# Side-chain replacements in a minibinder against a tail fiber assembly protein

The target is a tail fiber assembly protein, or possibly one domain of it: MKKDVIFTGFELYEPELTEENILYLSVGGGFLQDKDGNDWYQLQKTLMVEYPDAYFITLDDNNIVRGATKDVTTYFPAGQSILVTYNAPDKIEDESNIGSWQYVEGKFVPHNSLAIEDATLKLEKELTWATNQVSAIQDLEELQGLSEEQKDWLGKVKLYRATLIQINVEDAPNITWPTRPKK

The starting design is a 94-residue minibinder: SSEAGREATRELVRILSERYGLPPPEDPLEALLQAVEVMRRREVSAEERRRLGRLMRRVILGDLSDEERDAFLDAAAQRLGVPPERVAELRRRR

The two are predicted to dock like this:
């Protein structure tokens, strides 16, 4: 089993003038080197030959997975690290998995804090919507009474809100969300 | 040429035709020259220029003959203001 390899600290730099670099300069983009001075375009060539069928993972500055590909030529990892691995979690390249893994001491660890934050924001949004619906109808009830249609709507929204209140955001990403009621 | 390079050429030609209405180029060098002209247009965003540049690099690496590569190198050096004698010096070191 090949060990994971990581290249860190890619930043823009001014390249040596060679025939190849003239071609690359002419078609735009910058040049990146990692903290050890390895040029990104030269690394791409090496990586594709030495690591056939490996995943190439972009890691942000907290080592959270931000991308996965088998074709490194699709990446320009400014401010990121590139991890080469045969040991990526299943379906790491799926967009639903972006931000769900952190690379810690050679291993992929589930990273739930982004999912919990997203769930918290969604819950707050939906509770606010439901509470505003209830408050508006209850003001009308107090002032003039409700039609049967308005009573039905109030009941639907209260049930929706009661369902929302039972959600534990710590269960993210494994939450079953109710849908807003329709009039 | 390589399959990855030919694939990059096909994708570049597709973009030039579909987004920019250009006629099909006869070879990969012509596709690159068309792409250079597209990259000069004001309506092309920085993101699109980077996308085109990435495809062009893959074409250069994988779908140009040596003669086509040298022709594009000469054009590239001129655009960048690299003196011809400097380019000739680099060629002698192959």

The site centers on a target helix running from E19 to V27, which offers nonpolar side chains such as I22, L23 and V27. A glycine loop, G28 to G30, follows it. Nearby lie Y41, Q44 and K45, and a patch spanning D71 to F76. The binder meets this surface mainly through its third and fourth helices.

All structures and binding effects described here are computed, and none has been measured. Each candidate is compared with the parent, meaning the best design up to that point.

## The nonpolar face of the target helix

The first candidate carries L73M and is predicted to underperform the parent in binding the target. The binder's L73, in helix 4, rests against target E19, I22 and L23. With methionine there, the complex cannot be modelled with confidence. A branched leucine may fill this spot better than a longer, more flexible chain. L73 stays.

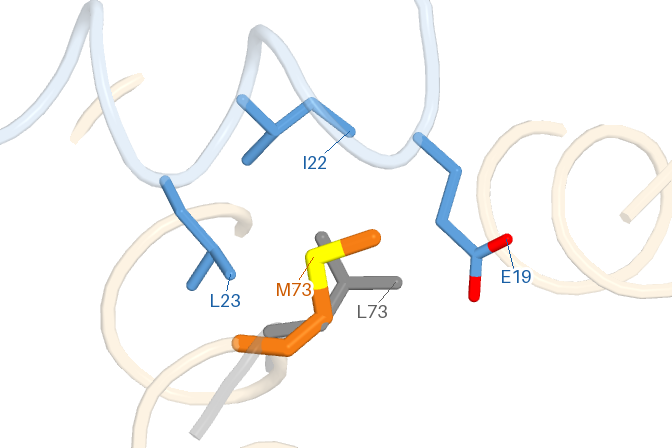
L73M beside target E19, I22 and L23, with the old side chain gray, the new one orange and target residues blue. Only one of the repeated predictions is pictured each time, with dashes for its possible hydrogen bonds; the text goes by what most predictions agree on, which may be fewer bonds.

Next come F72R and L90I together, and the predicted binding advantage goes to the parent. Binder F72, in helix 4, covers target L23 and V27, while L90, in helix 5, touches target T18. The candidate has no reliable bound arrangement. Putting a charge against nonpolar residues is a plausible cause, but the two replacements cannot be judged separately. Neither is kept.

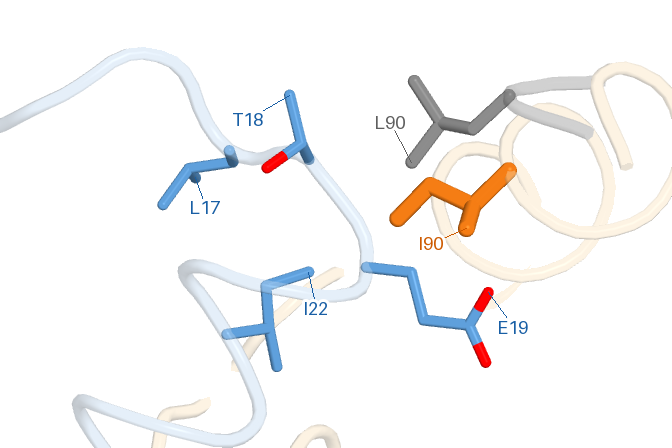
L90I with target L17, T18, E19 and I22.

## Around the glycine loop and the D71 patch

On this prediction, R58S would make binding about the same. In the parent, this helix 3 arginine only grazes target D71 and T73, and the serine makes no lasting contact. There seems to be little to lose at this stage, and the parent keeps R58.

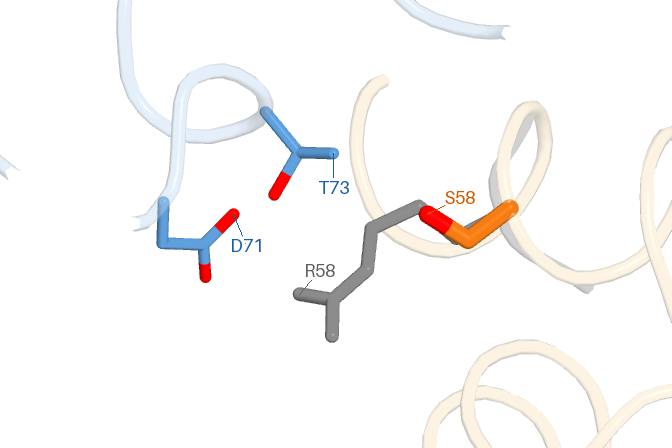
R58S with target D71 and T73.

The model suggests that G53Q leaves affinity far higher than before. The helix 3 glycine scarcely reaches target V27, whereas glutamine lies against that residue and hydrogen-bonds to its backbone. Glutamine also favors a helix more than glycine does, which may help.

The surrounding contacts shift too. Binder I60, L61 and A76 now meet target Y24, K45 and I22, respectively, while binder M39 and F72 lose their hold on V27. This candidate becomes the parent.

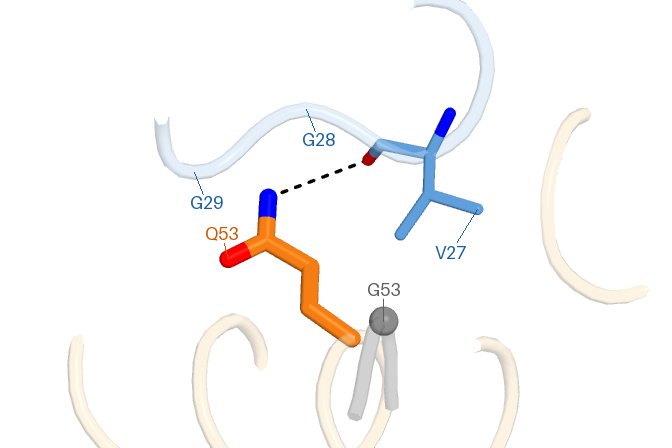
G53Q with target V27, G28 and G29.

A candidate combining M39R and R57E outperforms the parent in predicted binding. In binder helix 2, M39 only brushes target V27, but arginine donates a hydrogen bond to its backbone. In helix 3, R57 lies against target Y24 and Y41 and bonds to the G28 backbone. Glutamate retains only the Y41 contact.

Binder Q53 moves from V27 to bond with G28, and binder I60 picks up V27. The backbone in this region thus still has polar partners, though this comparison cannot divide the credit between the replacements. Both are carried forward.

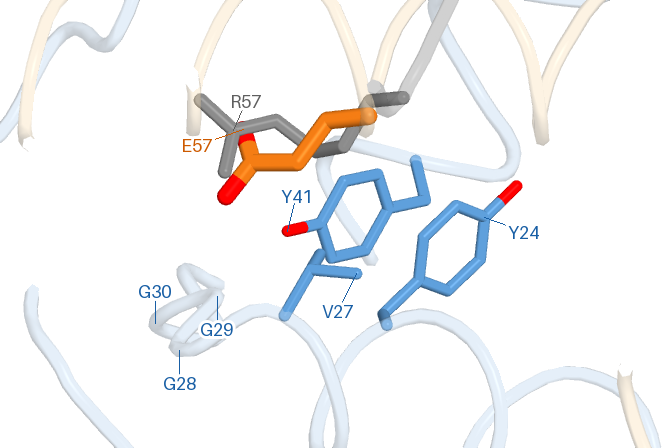
R57E with target Y24, V27, Y41 and the G28 to G30 loop.

With R54Y, the predicted binding comparison strongly favors the parent. R54, in helix 3, has no persistent target contact in this parent, yet tyrosine leaves the docking uncertain. Lost contacts do not explain the result. A rigid ring may fit poorly here, or the positive charge may be useful near target D71. R54 stays.

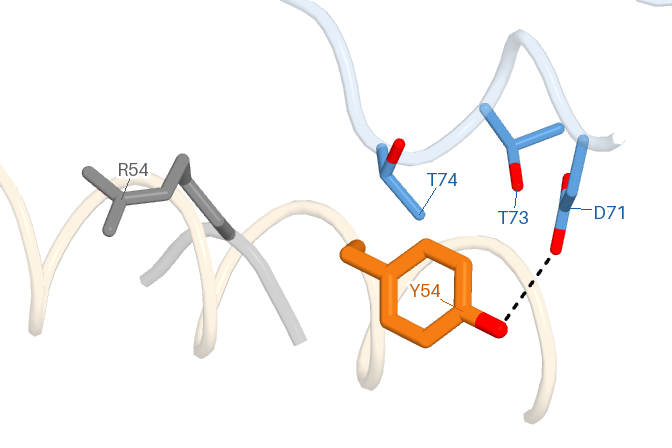
R54Y with target D71, T73 and T74.

E57R, which restores the original arginine, is predicted to make binding weaker. Both side chains touch target Y41, and arginine regains its hydrogen bond to the G28 backbone. However, binder Q53 gives up G28 and returns to V27, while binder L61 and L80 lose contact with target T73 and I22, respectively.

Because R39 is present in both designs, this comparison isolates a preference for glutamate at 57, perhaps because it accommodates its neighbors better. E57 remains.

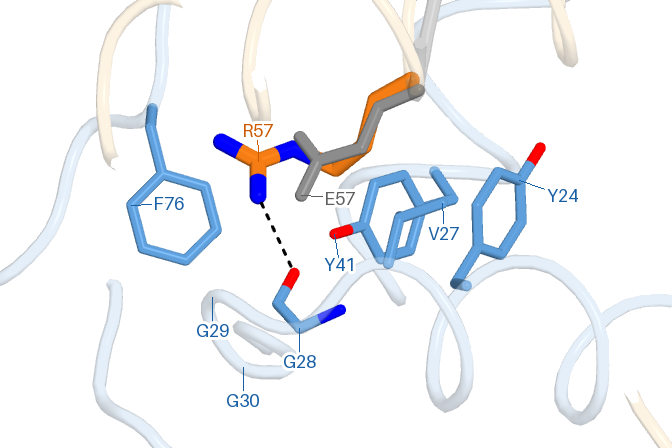
E57R with target Y24, Y41 and the G28 to G30 loop.

## The borders of the site and helix 3

The model suggests that R69K raises affinity. Arginine and lysine at this helix 4 position both lie against target L23. Lysine also comes close to target K45, a pairing of like charges that would normally be unfavorable, and binder R94 gains packing against target E19. These contacts offer no clear explanation, although the slimmer lysine may fit more easily. K69 enters the parent.

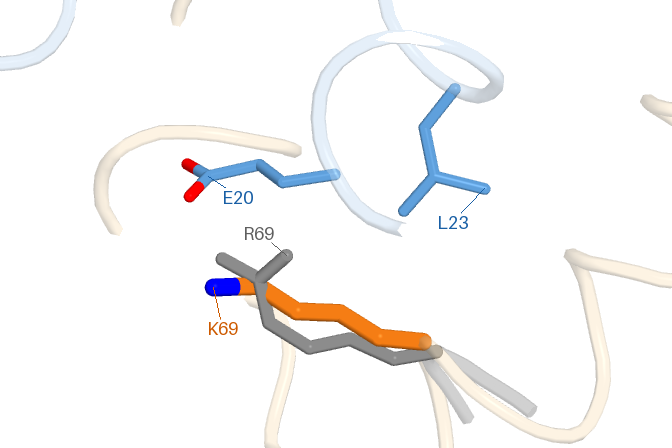
R69K with target E20 and L23.

The A4N candidate falls far short of the parent in predicted binding. The alanine, in binder helix 1, sits at the edge of contact with target M48, D71 and T73. Asparagine presses against T73 and hydrogen-bonds to it.

Meanwhile, binder R58, which by now packs against T73 and forms a salt bridge with D71, loses both interactions. The new hydrogen bond appears to come at the expense of a more useful arrangement. A4 is retained.

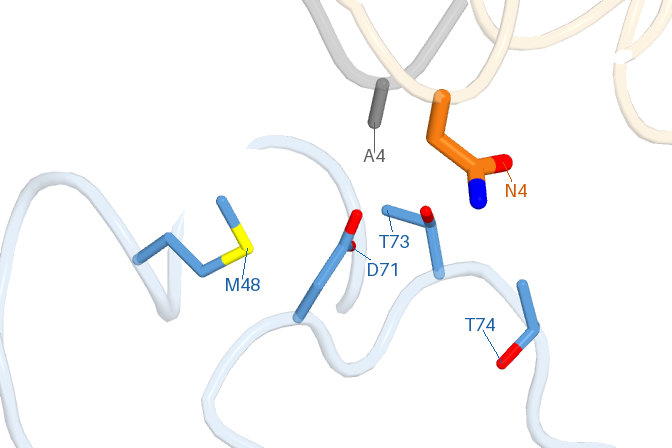
A4N with target M48, D71, T73 and T74.

Set against the parent, E57M is at a large disadvantage in computed binding. Here the glutamate touches target G29, while methionine spreads across Y24, V27 and Y41. Binder R58 and L61 both lose target T73, and L61 also loses Q44. As with arginine, what position 57 gains locally seems to cost its neighbors. Methionine is neutral, so an unwanted positive charge cannot account for both results. E57 stays.

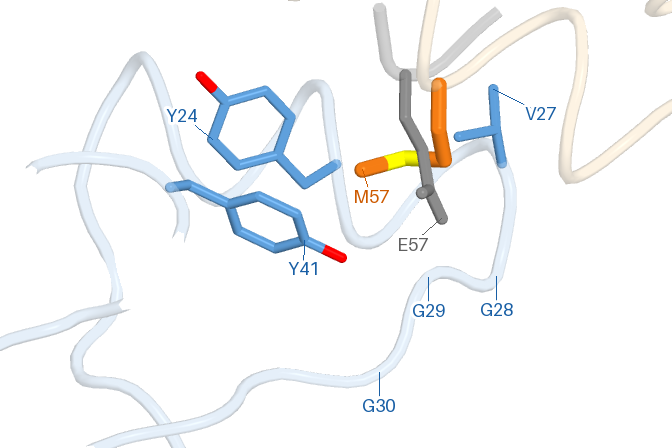
E57M with target Y24, V27, Y41 and the G28 to G30 loop.

On this prediction, R50Y would make binding stronger. The helix 3 arginine has no regular partner on the target, and tyrosine makes only a glancing contact with target F76. Farther along the helix, binder R54 gains a hydrogen bond to the target's T73 backbone, and binder R58 settles against T74. The benefit may come from a better-seated helix more than from the light aromatic contact. This candidate is the new parent.

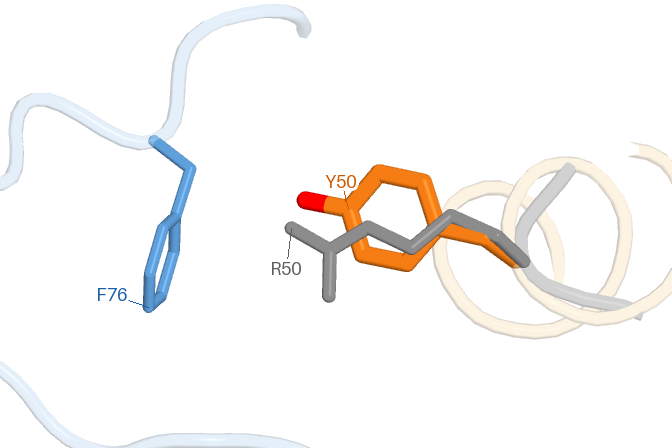
R50Y with target F76.

According to the model, E57K leaves affinity far lower. In this parent, glutamate lies against target Y24, G29 and Y41. Lysine trades Y24 for V27 and adds a hydrogen bond to Y41. Binder Q53 loses its bond to G28, however, and binder R54 exchanges its backbone bonds to target T73 and Y75 for a bond to T74.

Arginine, methionine and lysine all disturb nearby contacts, suggesting that glutamate's shape, its negative charge or both help this helix sit properly. E57 is kept.

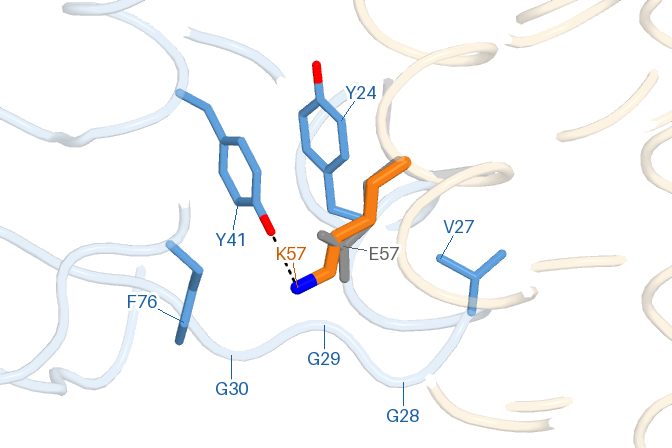
E57K with target Y24, V27, G29 and Y41.

The candidate with I60T is predicted to bind much less well than the parent. I60, in helix 3, nestles among target L23, Y24 and V27, and with threonine no dependable complex emerges. Threonine is similarly branched but smaller and polar, so it probably leaves space unfilled and puts a hydroxyl against a nonpolar surface. I60 stays.

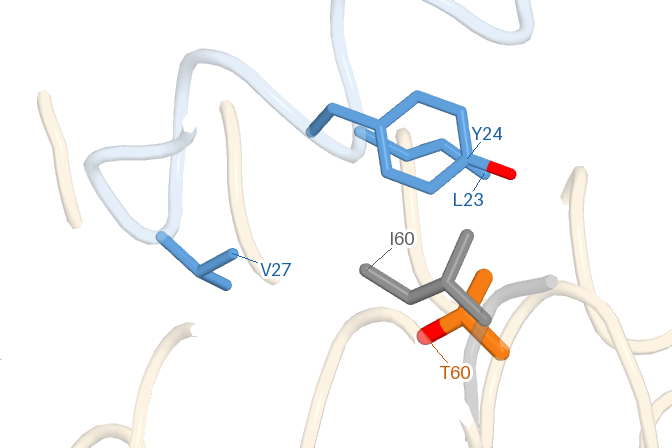
I60T with target L23, Y24 and V27, with the variant overlaid on the parent's pose.

## The periphery of the interface

L22E against the parent is roughly a tie in predicted binding. This binder residue lies in a loop, and neither leucine nor glutamate holds any contact with the target. That distance probably explains why such a large chemical change matters so little. The parent keeps L22.

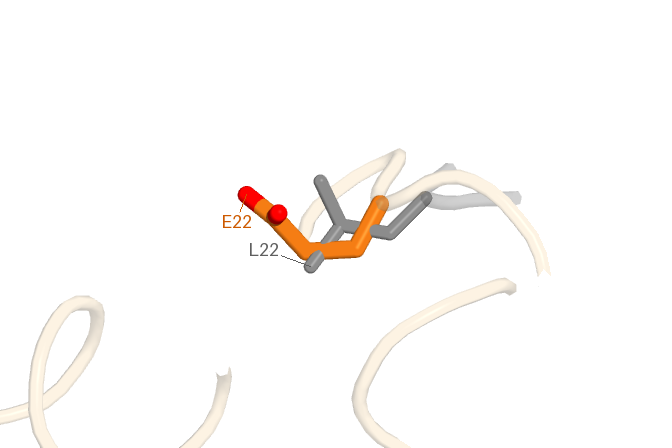
L22E, with no target residue near enough to draw.

Together, A4V and R91L are predicted to make binding much weaker. Binder A4 only skims target M48, D71 and T73, and R91, in helix 5, only skims target E19. The candidate cannot be placed on the target with confidence. Valine could crowd position 4, as asparagine may have done, or leucine could remove a helpful charge near E19. The pairing leaves the cause unresolved, and neither is adopted.

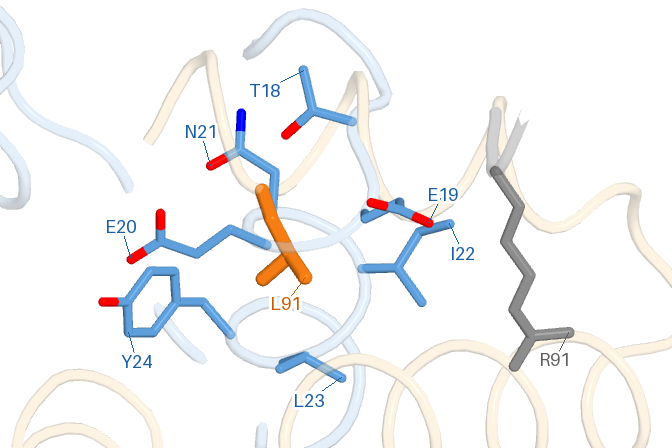
R91L with target T18 through Y24, with the variant overlaid on the parent's pose.

## What this target asks of a binder

The best design carries M39R, R50Y, G53Q, R57E and R69K: SSEAGREATRELVRILSERYGLPPPEDPLEALLQAVEVRRRREVSAEERYRLQRLMERVILGDLSDEEKDAFLDAAAQRLGVPPERVAELRRRR

It is predicted to bind far better than the starting design, and its interface is modelled with confidence.

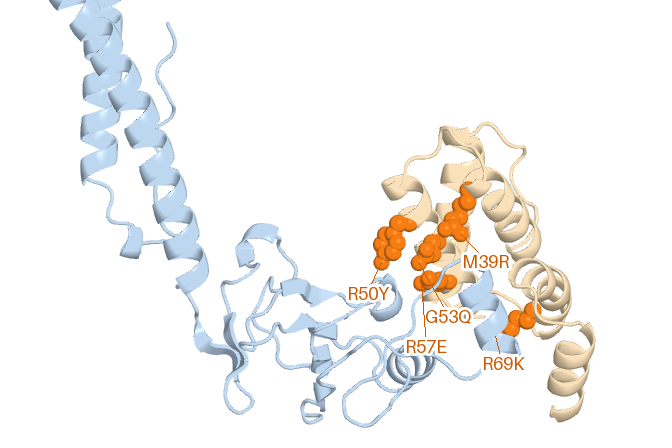
The final complex, with the target pale blue, the binder pale orange and side chains that differ from the start shown as orange spheres.

The predictions favor a nonpolar core against the target helix, with isoleucine at binder position 60 and leucine at 73. Binder M56, F72 and L80 complete that surface, and L61 reaches target Y41, Q44, K45 and T73.

Around the core, they favor polar side chains that reach the target's backbone: glutamine at binder position 53 for G28 and arginine at 54 for T73 and Y75. Binder R39 bonds to V27, though its own contribution is untested. Binder R58 and R94 form salt bridges with target D71 and E19, respectively. Glutamate is preferred at 57, tyrosine at 50 and lysine at 69, while alanine remains the safest choice at 4.

The models argue against threonine at binder position 60, methionine at 73, tyrosine at 54, asparagine at 4, and arginine, lysine or methionine at 57. At both 4 and 57, a new contact can coincide with weaker predicted binding, so each replacement is best judged along with its effect on neighboring residues.